# Reading swaps at a nanobody's interface with a DUF2642 protein

The target is a DUF2642 domain-containing protein from Alkalihalobacillus.

Target sequence: MTNRTKSRYASVADPFLLNRLHVSVGKNLIVQTKKDTLRGILVDVQPNLIVLCHYDEMVSVHLNQIIAILPQ

Starting nanobody, numbered sequentially rather than by an antibody scheme: QVQLVETGGGLVQPGGSLRLSCTASGFIFSYPFATWYRQAPGKQRELVAVIFTANDRTNYTDSVRGRFTISRDNTKNMVYLQMNSLKPEDTAVYYCNVSPGPSWGQGTQVTVSS

None of these binders has been made or assayed, and all structures and binding effects are predictions.

## CDR2 and the target strands around Val43

The first mutant carries V50F and R57E, both in the binder's CDR2, and is predicted to bind far more weakly than the starting design. Originally, binder Val50 rests against target Val43 and Met58, while binder Arg57 lies against target Tyr55. The mutant has no reliable bound pose, so its contacts are unknown. A phenyl ring may crowd the space that valine fills, and glutamate brings negative charge toward a target loop that already holds Asp56 and Glu57. The starting sequence remains the working design.

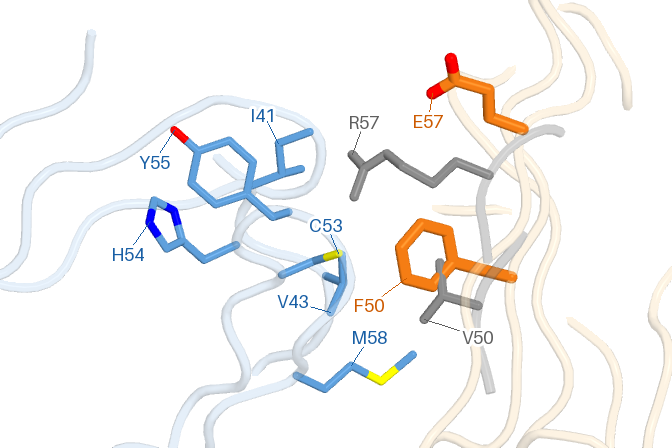
V50F and R57E near target Val43, Tyr55 and Met58, with old side chains in gray, new ones in orange and target residues in blue. Each close-up shows one of several predicted models, with close polar atoms joined by dashes; the description keeps to bonds found in a majority of the models.

Combining V50N, F52V and N59D in CDR2 is expected to reduce affinity sharply. In the working design, Phe52 covers target Ile41, Val43 and Cys53. Binder Asn59 sits against target Cys53 and Met58 and hydrogen-bonds to the backbone of Tyr55 and Glu57. The mutant cannot be placed with confidence, plausibly because a polar residue at 50 and a small one at 52 leave the target's nonpolar patch poorly covered.

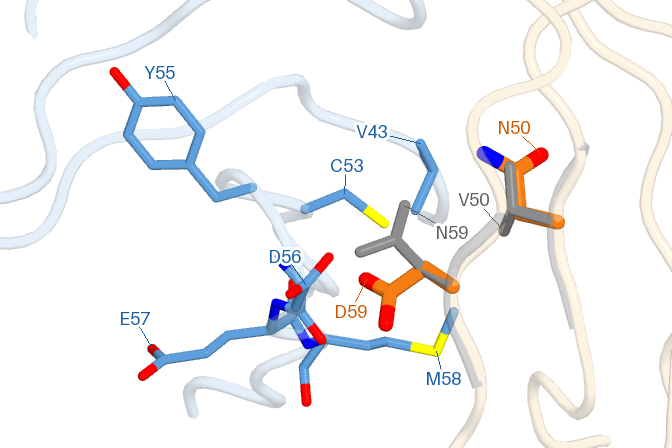
N59D and V50N, laid onto the working design's pose, beside target Val43, Cys53, Tyr55 and Met58.

With V50E and N59W, predicted binding is much weaker. No dependable complex emerges, but the old contacts suggest why. Glutamate would put a charge against target Val43 and Met58, where little compensates for the water it sheds. Tryptophan would replace the compact amide of binder Asn59 with a large ring unlikely to reproduce its bonds to the target backbone.

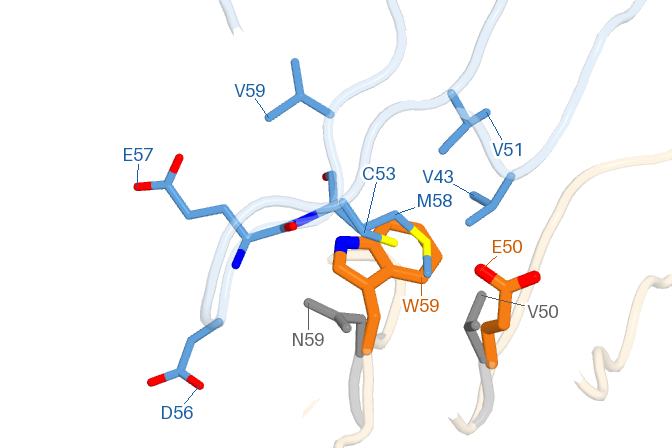
N59W and V50E, overlaid on the working design's pose, with target Val43, Val51, Cys53 and Met58.

## The aromatic pair of CDR1 and CDR2, and its neighbors

The swaps F33M, F52W and R57M are together expected to reduce affinity greatly. Binder Phe33, in CDR1, leans on target Val25 and Val43, so it and Phe52 both meet Val43. The mutant's placement is uncertain even though methionine and tryptophan are hydrophobic. Shape may therefore matter as well as greasiness, although the loss of Arg57 could also contribute.

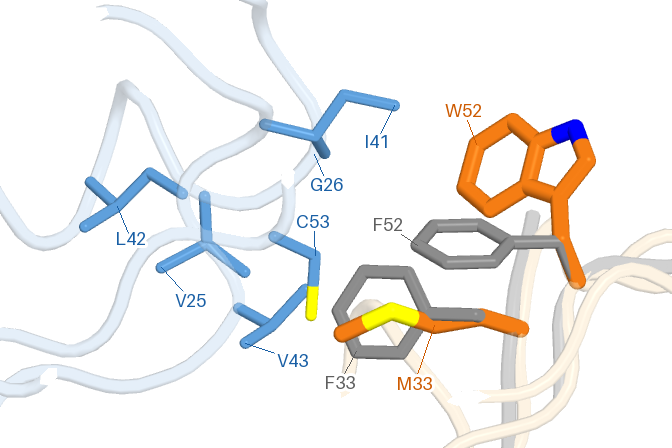
F33M and F52W, set on the working design's pose, near target Val25, Ile41, Val43 and Cys53.

A mutant pairing A34L in CDR1 with F52I is predicted to bind far more weakly. Binder Ala34 has no stable contact with the target, whereas Phe52 spans target Ile41, Val43 and Cys53. Branched isoleucine may be unable to cover that surface as a flat ring does. Without a trustworthy model of the complex, however, an indirect effect of Leu34 cannot be excluded.

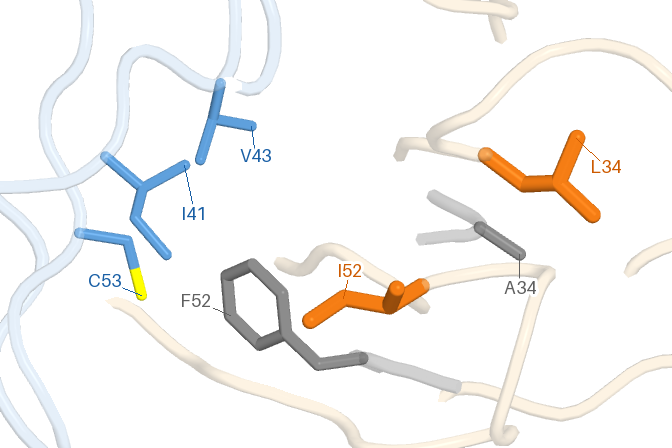
F52I and A34L, shown with target Ile41, Val43 and Cys53.

Next come V50Y, F52V and N59H, and expected affinity falls steeply. In effect, an aromatic ring moves from binder position 52 to 50, and the prediction no longer settles on a binding mode. The positions are probably not interchangeable: tyrosine may be too large beside target Met58, and valine too short to reach Ile41. Histidine can form hydrogen bonds, but with a different geometry from Asn59.

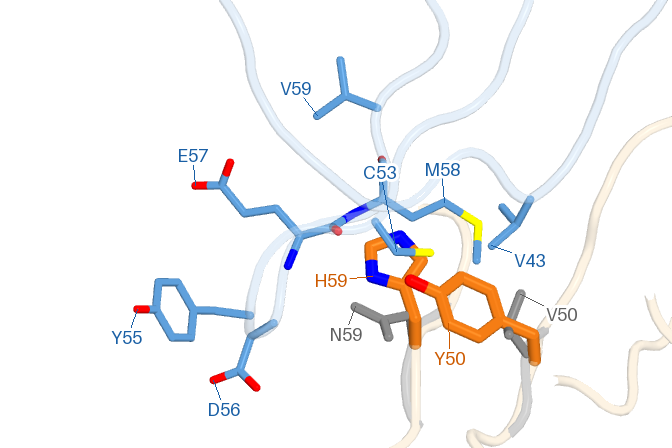
N59H and V50Y, superposed on the working design's pose, beside target Val43, Tyr55, Glu57 and Met58.

Introducing F52I, N59D and the CDR3 swap S99K is predicted to weaken binding greatly. Binder Ser99 only grazes target Val25, and where the lysine would go is unresolved, as is the whole pose. Aspartate is about the size of asparagine, but it cannot normally donate a side-chain hydrogen bond, and it adds negative charge near target Asp56 and Glu57. That mismatch may compound the loss of the ring at 52.

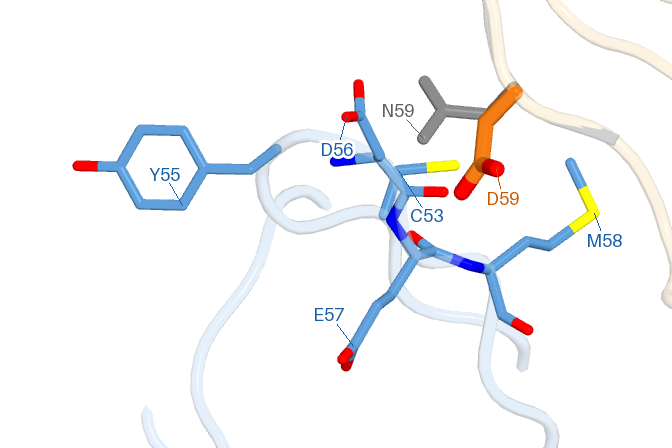
N59D, laid onto the working design's pose, with target Cys53 and the stretch from Tyr55 to Met58.

The mutant with F33L, F52Q and N59R is expected to lose much of the working design's affinity. It gives up both rings that meet target Val43, one for a smaller aliphatic group and one for a polar amide. Arginine might seem suited to the target's acidic loop, but it is probably too long to mimic the backbone bonds of Asn59. No credible pose is available to check either idea.

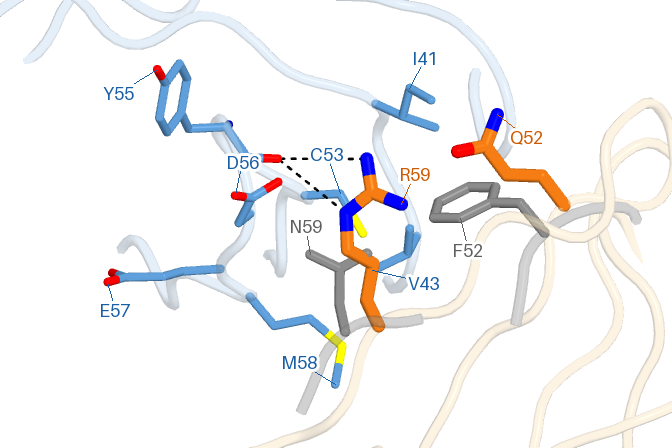
N59R and F52Q among target Ile41, Val43, Cys53, Asp56 and Glu57.

When only F33L and F52L are made, the binder is still predicted to bind far more weakly. The swaps keep nonpolar side chains at the positions facing target Val25, Ile41, Val43 and Cys53, yet the complex becomes ill-defined. This suggests that at least one of the two positions needs the reach or flat face of phenylalanine, though it does not tell us which.

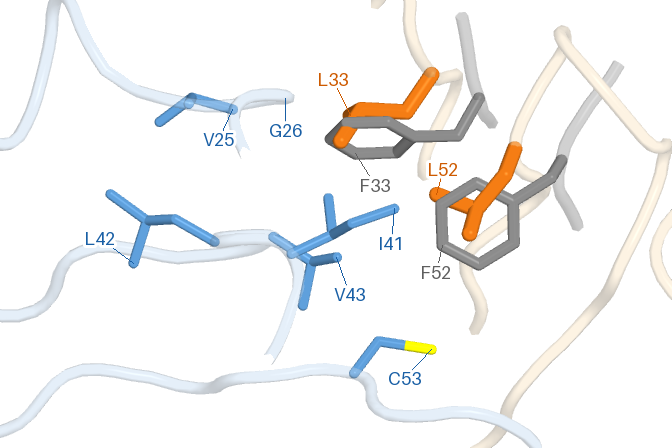
F33L and F52L opposite target Val25, Ile41, Val43 and Cys53.

## The edge at target Val25 and Gly26

P32K in CDR1 and P100G in CDR3 are together expected to enhance affinity. Neither proline touches the target consistently, whereas the new Lys32 lies against target Gly26 and Gly100 brushes Val25. Elsewhere, binder framework residue Leu47 loses contact with target Val43 and Asp44. Proline restricts the backbone, so its removal may let the loops settle closer, and a target glycine leaves room for a long side chain to approach. Either swap could be responsible, and both enter the working design.

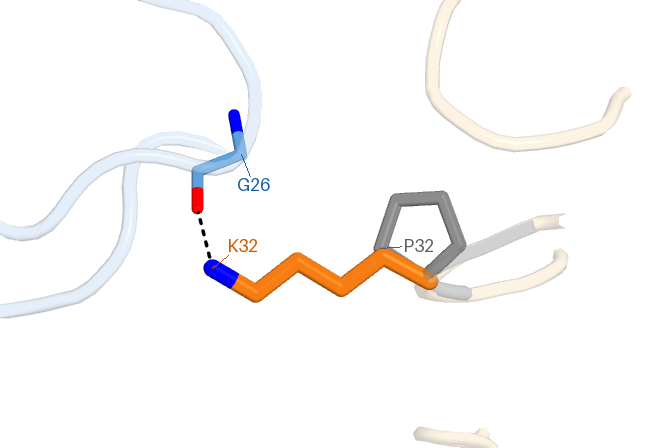
P32K next to target Gly26.

On this new background, F33R, F52Y and R57M give much weaker predicted binding. Arginine puts a charge where binder Phe33 meets target Val25 and Val43. Tyrosine keeps the ring at 52 but adds a hydroxyl that may find no partner around target Ile41 and Cys53. Both explanations rest on the old contacts, since the mutant's own pose is unreliable.

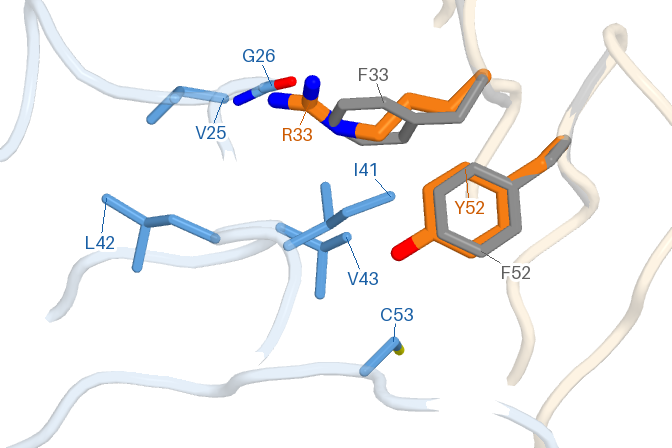
F52Y and F33R, overlaid on the working design's pose, near target Val25, Ile41, Val43 and Cys53.

## CDR2 at the target's Tyr55 loop and adjoining strands

A mutant carrying K32N, A54R and R57M is predicted to bind far more weakly than the working design. Asn32 lacks the lysine's contact with target Gly26, and Met57 only skims target Tyr55. Arg54, like the alanine before it, finds no steady partner. The changes also spread: binder Val50 comes away from target Val43 and Met58, and binder Leu47 trades target Val51 for Asp44. Swaps at the rim thus appear able to loosen the central packing.

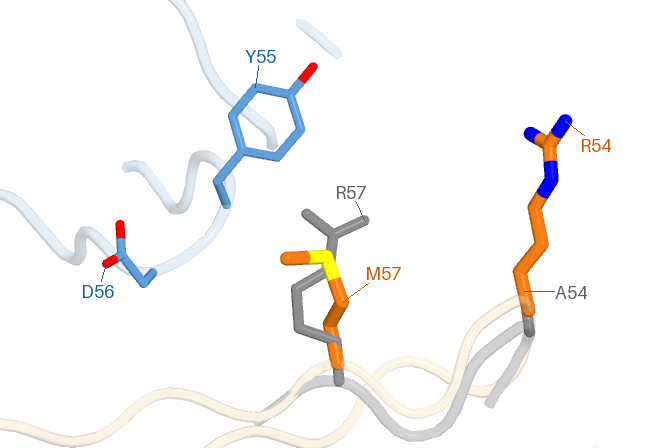
R57M and A54R beside target Tyr55 and Asp56.

The CDR2 pair R57E and N59D is expected to reduce affinity severely. Binder Arg57 normally rests on target Tyr55, and Asn59 bonds to the backbone on either side of Asp56. The swaps remove a positive charge and add two negative ones near target Asp56 and Glu57. Repulsion and a lost hydrogen-bond donor are reasonable explanations, though no convincing complex is modelled.

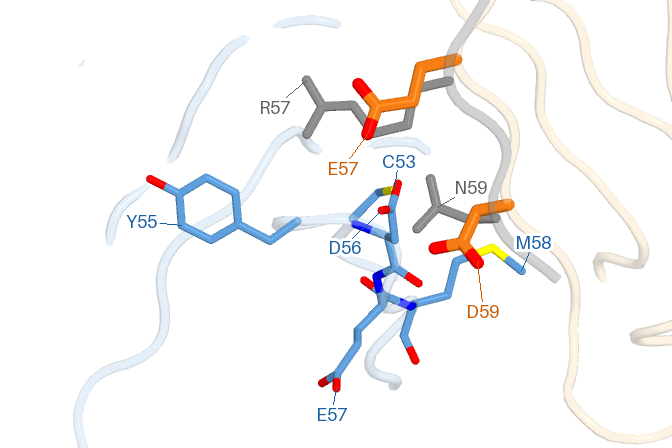
N59D and R57E with target Tyr55, Asp56, Glu57 and Met58.

For F33T, F52L and G100H, the prediction is again much weaker binding. Threonine and leucine offer less surface than the rings that cover target Val25, Ile41 and Val43. Histidine adds bulk where binder Gly100 just reaches Val25, and may limit how CDR3 bends. The pose is undetermined, and these effects cannot be separated.

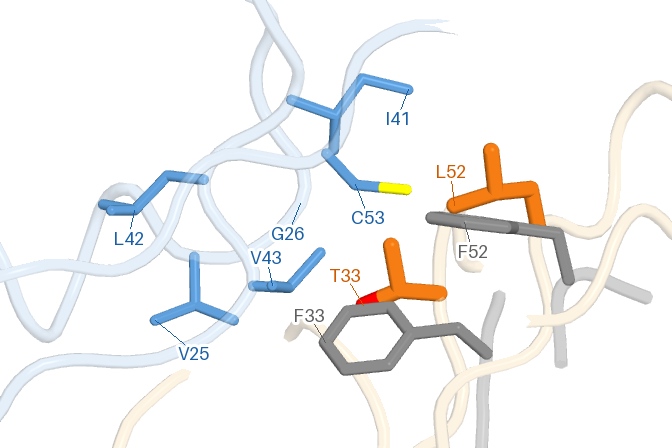
F52L and F33T facing target Val25, Ile41, Val43 and Cys53.

Making F33L, R57I and N59Y brings a large drop in expected affinity. Binder Val50 and Phe52 are intact, yet they are not enough to yield a well-defined complex. Leucine may cover target Val25 less fully, isoleucine may not lie along Tyr55 as arginine does, and tyrosine is probably too bulky for the place Asn59 occupies by Cys53 and Met58.

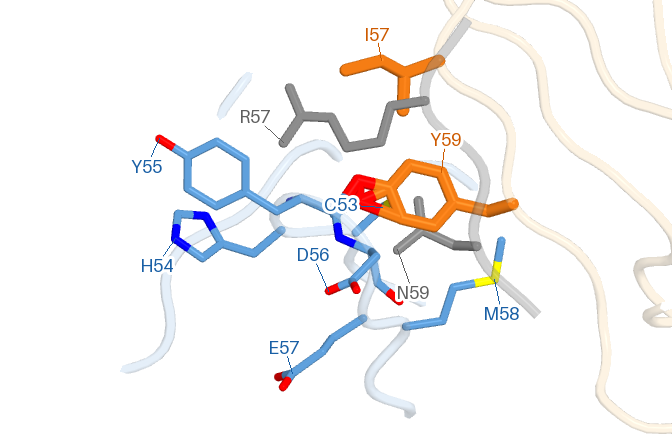
N59Y and R57I near target Cys53, Tyr55, Glu57 and Met58.

## CDR1 and its neighboring loops

With F29S and A34L in CDR1 and P102L in CDR3, the nanobody is predicted to bind more tightly. None of these positions holds a steady target contact before or after, although binder Leu47 regains its contact with target Val43. The contacts do little to explain the gain, which may come from altered loop shape or internal packing. All three swaps join the working design. Since Leu34 is tolerated here, F52I looks the likelier cause of the loss when those two were paired.

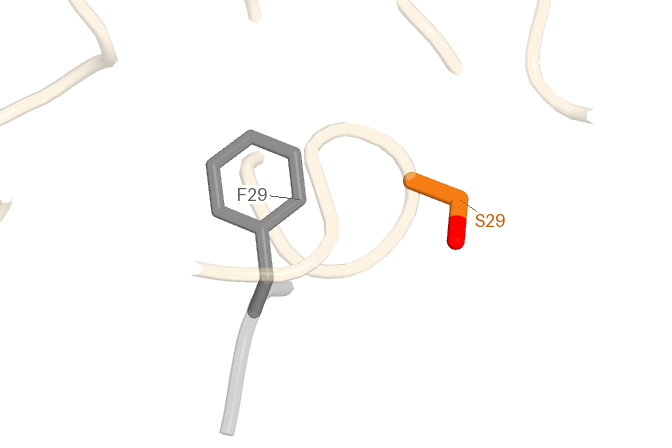
F29S, with the earlier binder laid onto the mutant's pose and no target residue near enough to draw.

K32P and F52Y together are expected to reduce affinity greatly. The returning proline removes the lysine that meets target Gly26, while tyrosine brings a hydroxyl to the patch of Ile41, Val43 and Cys53. The mutant has no clear binding pose. Because the starting design adopts one with Pro32, suspicion falls more on Tyr52, though that swap is never made alone. The working design stays as it is.

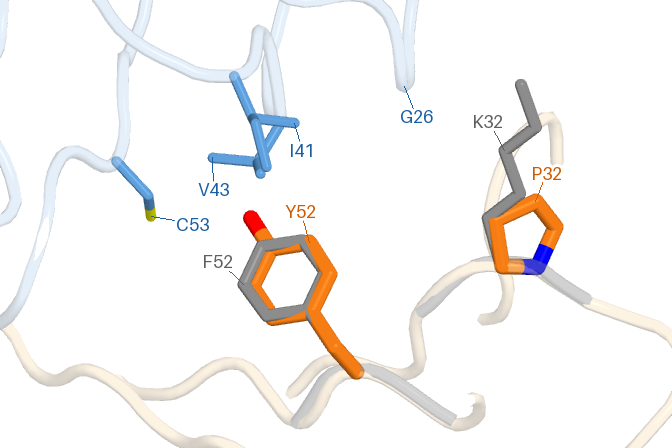
F52Y and K32P, set on the working design's pose, beside target Gly26, Ile41, Val43 and Cys53.

## The interface as a whole

The best design overall carries F29S, P32K, A34L, P100G and P102L. It is predicted to bind far more tightly than the starting nanobody, and its interface is modelled with confidence.

Final sequence: QVQLVETGGGLVQPGGSLRLSCTASGFISSYKFLTWYRQAPGKQRELVAVIFTANDRTNYTDSVRGRFTISRDNTKNMVYLQMNSLKPEDTAVYYCNVSGGLSWGQGTQVTVSS

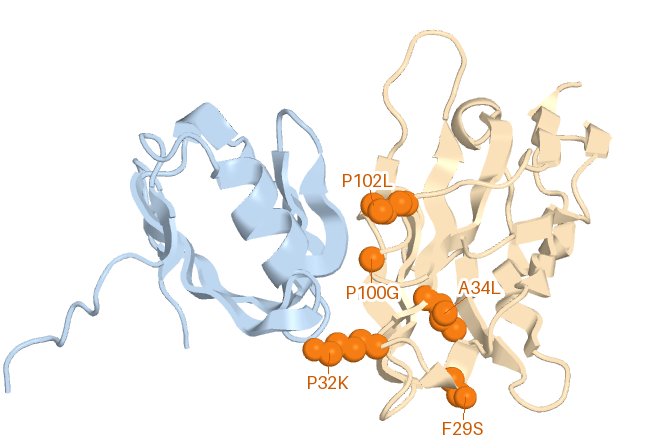
The final complex, with the target in pale blue, the binder in pale orange and the side chains changed from the start as orange spheres.

The predictions favor a binder that closely covers the nonpolar surface around target Val43. That means phenylalanine at binder positions 33 and 52, a small hydrophobic valine at 50, and Leu47 against target Val43, Asp44, Val51 and Met58. At 59 they favor asparagine, a compact neutral amide that bonds to the target backbone. Polar framework residues, never varied here, complete the modelled interface: binder Tyr37 hydrogen-bonds to target Asp44, Gln44 to target Gln46 and Asn48, the Arg45 backbone to target Gln46, and Arg65 to the backbone of target Asp56.

The predicted gains come from the margins, with Lys32 beside target Gly26, Gly100 near target Val25, and the group of Ser29, Leu34 and Leu102 outside direct contact. The predictions argue against replacing either central phenylalanine, even with another aromatic residue, against bulky or polar residues at 50, against larger residues at 59, and against acidic ones facing the target's Asp56 loop. Every mutant that replaces Arg57 also fares poorly, although that residue is not among the final design's steady contacts. Since all the swaps come in groups, these preferences are inferred from patterns across mutants, and they favor keeping the central side chains while varying the loop positions around them.